# Minibinder variants against a DUF2087 domain-containing protein

The target is a DUF2087 domain-containing protein from Microbacteriaceae.

Target sequence: MENTHDTGDWRPLLAALANDDARSIYAQIVLGASPSLEPSKQATKRTGKALRLLLRAKLVVEEDGVFEAPADALLRALEAGAPARKTGVDRFLNDGRIVQYPAQPAEREELLRWVAGQTLADGETLDERDMTERLRRFHEDPAGLRRYLVDFALIERTRSGSEYRRATDARRSSPEDDSAI

Starting binder: SKEAEVRRFLRKARRWHREMAAFVREVRRRAASSGGEYREDALILVGLYRLEGEIISAELDKFLRRAAQ

This is the structural model for those sequences.
Amino acid sequence: MENTHDTGDWRPLLAALANDDARSIYAQIVLGASPSLEPSKQATKRTGKALRLLLRAKLVVEEDGVFEAPADALLRALEAGAPARKTGVDRFLNDGRIVQYPAQPAEREELLRWVAGQTLADGETLDERDMTERLRRFHEDPAGLRRYLVDFALIERTRSGSEYRRATDARRSSPEDDSAI
Amino acid sequence: SKEAEVRRFLRKARRWHREMAAFVREVRRRAASSGGEYREDALILVGLYRLEGEIISAELDKFLRRAAQ
């Protein structure tokens, strides 16, 4: 089972509110009535299931055998279930792939810098075939993506001309490299 | 007394409606800033809130009819 997103804990709330018996029992508890369903051979079992759904969702609490519906339980459940807001480069990705390159250059560089970091470790070199194959995870046109990475100076060809490597932080941070400014 | 009991039920129903109104406002606010599965599930929650409101009103009406005897 794949679980790639944390949407929080609102699913018990949906399960409870989608259940007919649970909605009826909840309404009775909200109003302060003793919970009951129409008499049937299954009424005790259905009441028990409804109460378990409501307790799991935290729509209802039990104290000394008495059920109560706490104020703001629904708002608290919604707050607990809020999805993580997309931040950083995630806002440009769908299932790990670039949907569309950002039009703003700063956003495009942010995305491409992240791609370079995902594709090449510091000090690693790859030939063009291997580089292109790794980039295919991120875009249907990996050669175009590679050209973008070179154009933004995030990767560079080695002196041999046959391989690629990351432009390292050592060049930005080194006094010898920065002295050319 | 029946009057005090009716007032108690009415207060509880009003409290629930205020809380649910706040819930609906917050769900709509988050749906406007979200997408995908969260937005769809949030809209389902709004629909279920409306259904629950009808059920609470129906339960209240049953109680008020009995108290009117």

Every structure and binding outcome here is computed rather than measured.

## The middle of binder helix 2

Which way does predicted affinity move with K12I/I44K/I56Y?

Prediction: Downward, so the starting design remains the incumbent, the best so far. Originally, binder K12 lies against target L31 and G32, I44 against target L14, and I56 against target A27 and L31. The mutant cannot be placed reliably. A charge at 44 or a bulky ring at 56 may suit these nonpolar patches poorly.

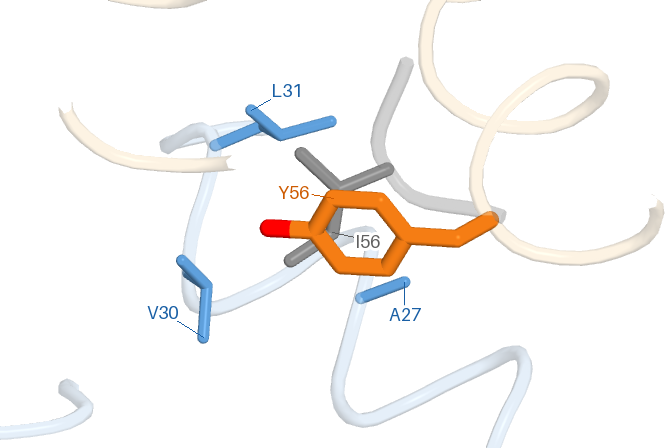
I56Y beside target A27, V30 and L31, with the old side chain gray, the new one orange and the target's residues blue. In every panel, a dashed line is a polar contact in that particular model; some don't hold up in repeat predictions, and the text doesn't count them.

Is L45Y/L48F/I56M predicted to strengthen or weaken binding?

Prediction: To weaken it greatly. In the incumbent, L45 rests on target L13 and L14, and L48 on target L17 and A18. No dependable binding mode emerges for the mutant. Two aromatic rings may be too large for this helical surface, though the flexible methionine at 56 could also contribute.

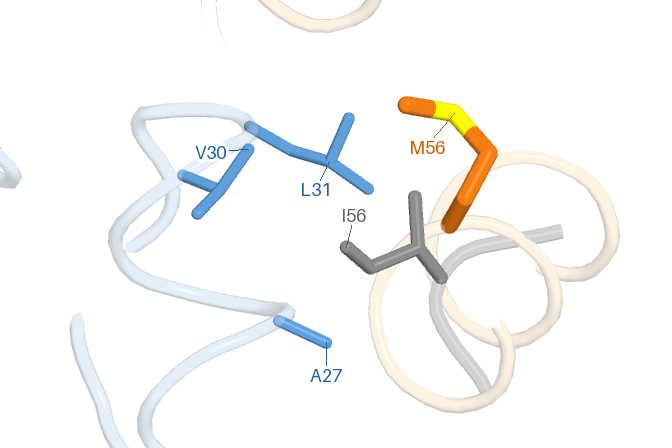
I56M, overlaid on the earlier pose, with target A27, V30 and L31.

Should we expect L45W/L48M to bind more tightly or more loosely than the incumbent?

Prediction: Far more loosely. The same two leucines lose their places, and the mutant's position on the target is again uncertain. Binder I56 is intact this time, so editing the leucine pair is enough to do harm, perhaps because tryptophan crowds target L13 and L14.

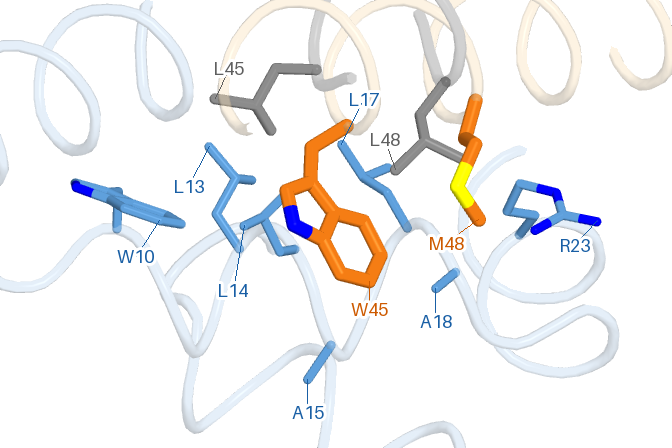
L45W/L48M, overlaid on the earlier pose, with target L13, L14, L17 and A18.

Where does computed affinity go with L45R/E52K?

Prediction: Downward. One edit puts a charge where binder L45 meets target leucines. The other reverses the charge of binder E52, which lies against target R23 and Y26 and hydrogen-bonds to the backbone of target A27. Charge burial and repulsion from R23 are plausible costs, but there is no trustworthy pose to check them against.

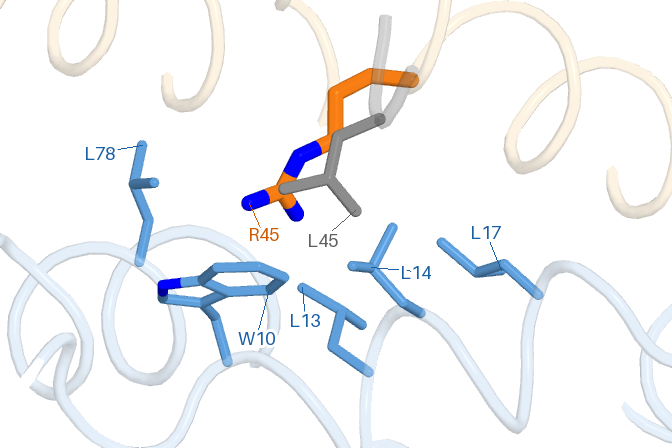
L45R, overlaid on the earlier pose, with target W10, L13 and L14.

Does M20N/S33R/E52Y strengthen or weaken modelled binding?

Prediction: It strengthens it, and this mutant becomes the incumbent. Binder Y52 fits against target L17, Y26 and L59 and hydrogen-bonds to the backbone of target L13 and L17. Binder N20 bonds to the backbone of target A71, where methionine had no steady partner. The binder shifts, and its D41 gains a hydrogen bond to target W10. These gains may outweigh bringing binder R33 near the like charge of target R85, but no single edit can take the credit.

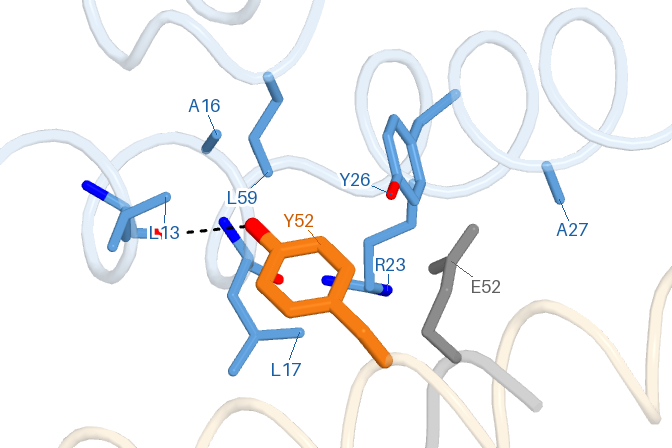
E52Y among target L13, L17, Y26 and L59.

## Both helices, around target W10, Y26 and L78

In which direction does A13F/D41F/I56L move predicted affinity?

Prediction: Sharply downward. In the incumbent, A13 grazes target L31, D41 bonds to target W10, and I56 sits on target Y26, A27 and V30. The mutant has no reliable placement. Phenylalanine cannot replace the aspartate's hydrogen bond and may be too big at 13, while leucine changes the shape at 56.

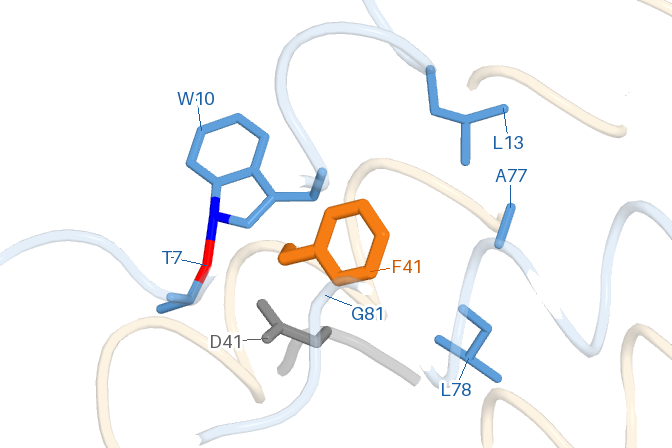
D41F near target W10, A77 and L78.

Is V27L expected to strengthen or weaken binding?

Prediction: To strengthen it, and the edit is carried forward. Binder V27 touches target L78, whereas the longer leucine reaches target L75. The pose adjusts: binder F23 trades target L74 for A71 and D72, and binder L45 picks up target L74. This lone edit owns the gain, probably because its extra reach fills the leucine-rich surface better.

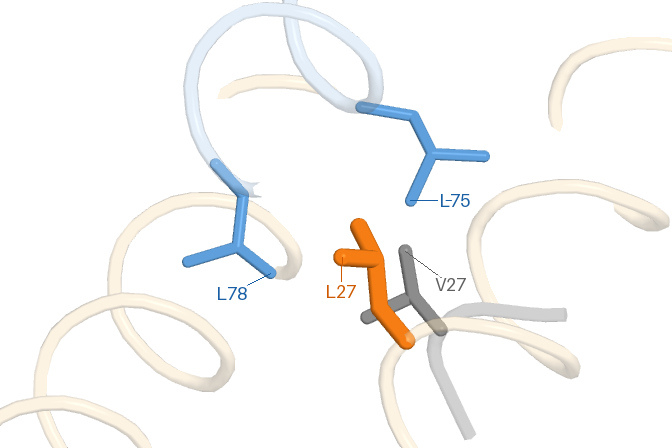
V27L beside target L75 and L78.

Is E26W/Y49E modelled to bind more tightly or more loosely than the incumbent?

Prediction: Much more loosely. Binder position 26 contacts target L75 with either side chain. Binder Y49 hydrogen-bonds to the backbone of target A71, L74 and L75, but E49 keeps only the packing against L74. The binder shifts, and its E19 and F23 both lose target A71. Swapping the tyrosine's bonds for a charge beside leucine is the likelier cause, although the edits are not separated.

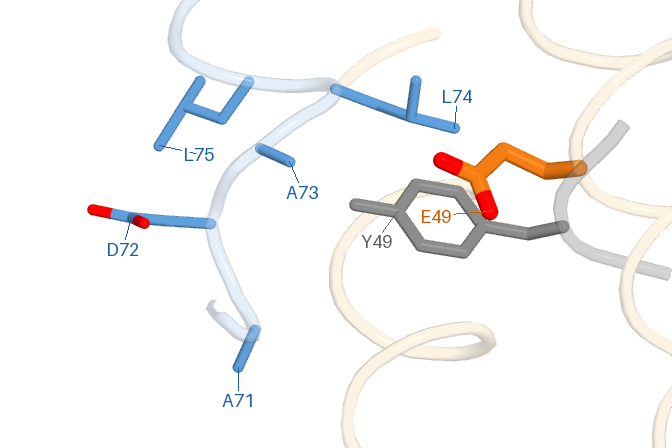
Y49E with target A71, L74 and L75.

Which way does computed affinity move with A13S/Y52A?

Prediction: Upward, giving a new incumbent. Binder S13 only brushes target L31, as alanine did. Binder A52 gives up the tyrosine's packing against target L17, Y26 and L74, and scarcely reaches Y26. The contacts do not explain the gain. Since the pose shifts, a small residue at 52 may let the helices settle more comfortably.

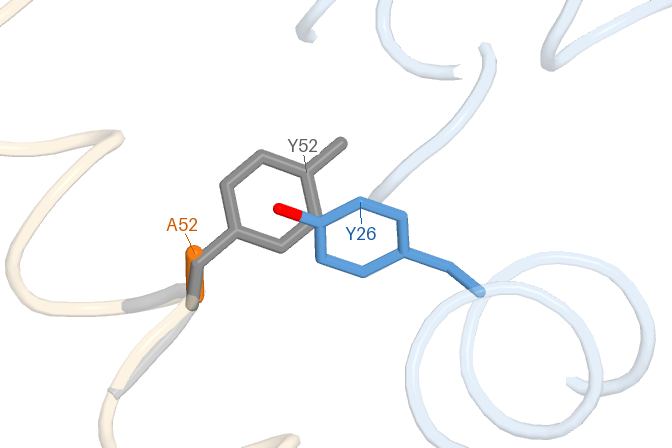
Y52A beside target Y26, with the old binder overlaid on the new pose.

Does D41T/A42P/L51Y strengthen or weaken predicted binding?

Prediction: It weakens it. Binder T41 touches target W10 and L78 but lacks the aspartate's hydrogen bond to W10. Binder P42 meets target L78 more fully than alanine did, and Y51 keeps the leucine's contact with target L17 while adding a hydrogen bond to target R23. The lost bond, or the strain of proline in a helix, may outweigh these additions.

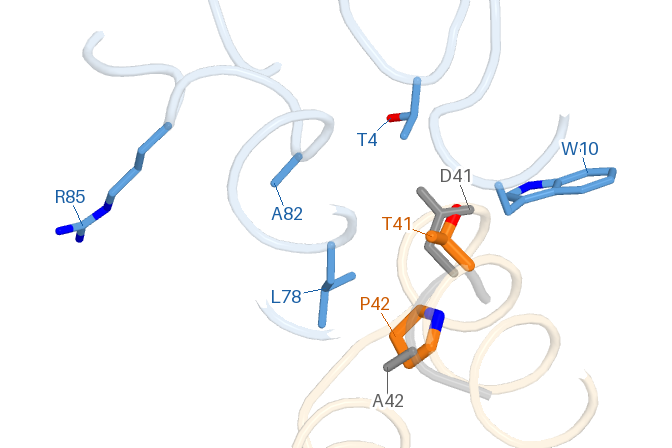
D41T/A42P near target W10 and L78.

## Binder helix 1 and the rim around target L31

Would K12M/W16G/A42K be expected to bind more tightly or more loosely than the incumbent?

Prediction: Far more loosely. Before the edits, binder K12 lies on target L31 and G32, W16 covers target V30, and A42 just reaches target L78. The mutant yields no convincing complex. Glycine removes a large nonpolar surface and tends to destabilize helices, which makes W16G a suspect, though lysine near L78 could also hurt.

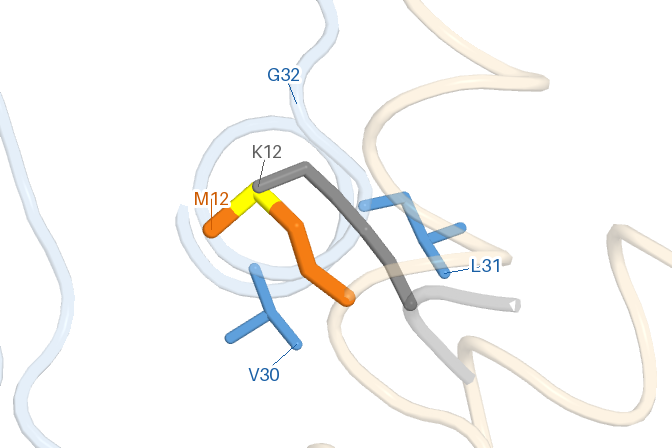
K12M, overlaid on the earlier pose, with target V30, L31 and G32.

Where does modelled affinity go with S13L/E37R/E59D?

Prediction: Steeply downward. In the incumbent, S13 and E37 only graze target L31 and Q118 respectively, while E59 lies along target A27, Q28 and L31 and hydrogen-bonds to Q28. The mutant's contacts cannot be assigned with confidence. Aspartate may be too short to keep that bond, and leucine may crowd position 13.

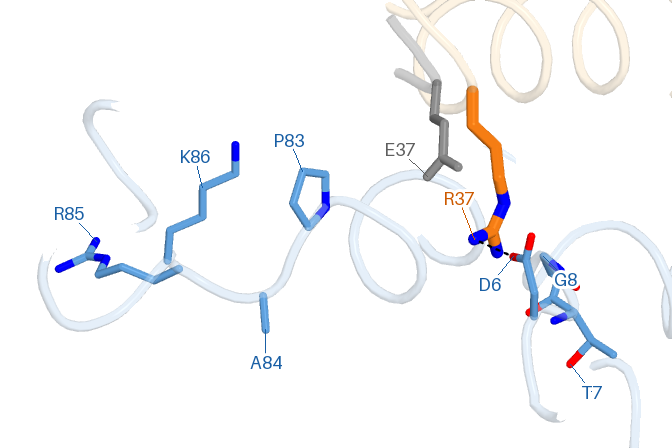
E37R near target D6, R85 and K86.

Is K12R/L27P/R33Q predicted to strengthen or weaken binding?

Prediction: To weaken it. Binder R12 keeps the lysine's packing and adds hydrogen bonds to the backbone of target V30 and L31, while Q33 loses a faint contact with target R134. Binder P27 retains target L78 but loses L75, and in the shifted pose binder Y49 no longer bonds to target A71. Proline disturbing helix 1 is a reasonable explanation.

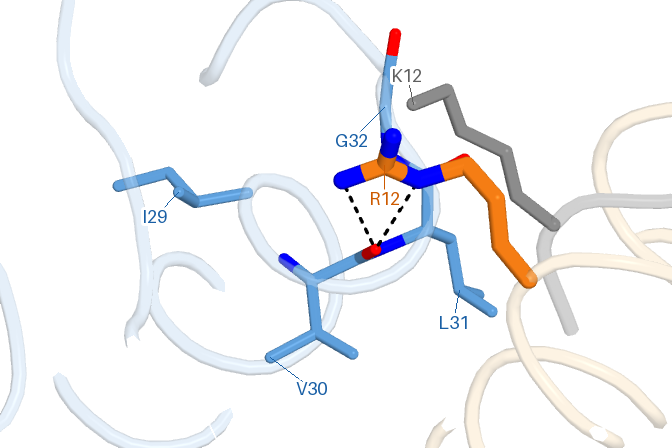
K12R with target V30, L31 and G32.

Is K12R/N20A/R33E computed to bind more tightly or more loosely than the incumbent?

Prediction: More tightly, and all three edits are kept. Binder R12 again bonds to the backbone of target V30 and L31, and binder R8 bonds to that of target G32, although binder Y49 loses its bond to target L74. Position 20 has no steady contact before or after, and position 33 exchanges a glancing contact with target R134 for one with target W114. The new bonds may help, as may removing a positive charge near R134.

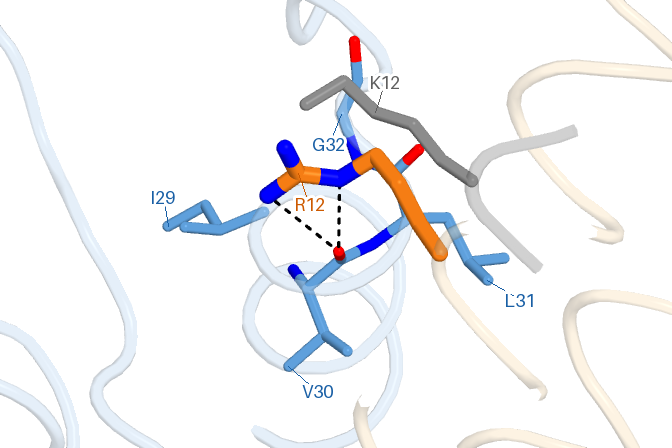
K12R beside target I29, V30, L31 and G32.

In which direction does R12E/S13G move predicted affinity?

Prediction: Neither way; it stays about the same, and the incumbent stands. Binder E12 still touches target L31 but loses target G32 and both backbone bonds, while G13 skims L31 as serine did. The arginine's bonds therefore seem dispensable, unless glycine offsets their loss.

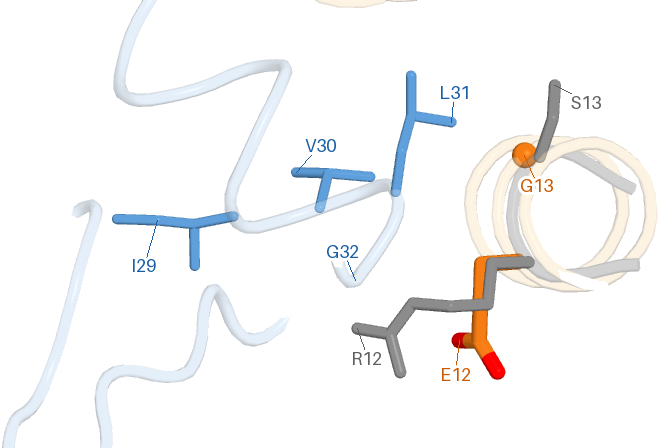
R12E/S13G with target V30, L31 and G32.

## The whole interface

The best design overall is the incumbent formed by K12R/N20A/R33E. It differs from the start by K12R/A13S/M20A/V27L/S33E/E52A and is predicted to bind far better.

Final binder: SKEAEVRRFLRRSRRWHREAAAFVRELRRRAAESGGEYREDALILVGLYRLAGEIISAELDKFLRRAAQ

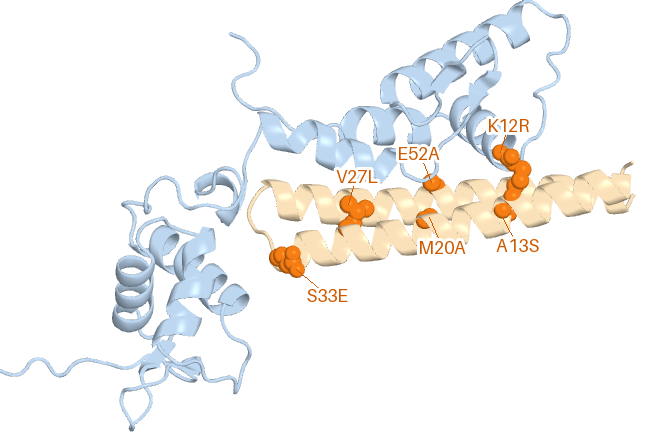
The final complex, with the target pale blue, the binder pale orange and side chains that differ from the start as orange spheres.

The predictions favor a core of medium-sized aliphatic side chains. The clearest case is leucine at binder position 27, against target L75 and L78. Binder L45 meets target W10, L74, A77 and L78, binder L48 meets target L13, and binder I56 meets target Y26, A27, V30 and L31. Every mutant that replaces any of those three fares worse, though always with several edits at once.

Around that core, the favored binder keeps the aromatic W16, F23 and Y49 near target A71, with Y49 bonding to the target backbone. Its D41 and E59 hydrogen-bond to target W10 and Q28 respectively, and its R30 forms a salt bridge with target E79. Small residues suit binder positions 13 and 52, while position 12 appears to accept either charge.

The predictions argue against bulky rings or charges in the aliphatic core, large side chains at 13, proline within either helix, and glycine in place of binder W16.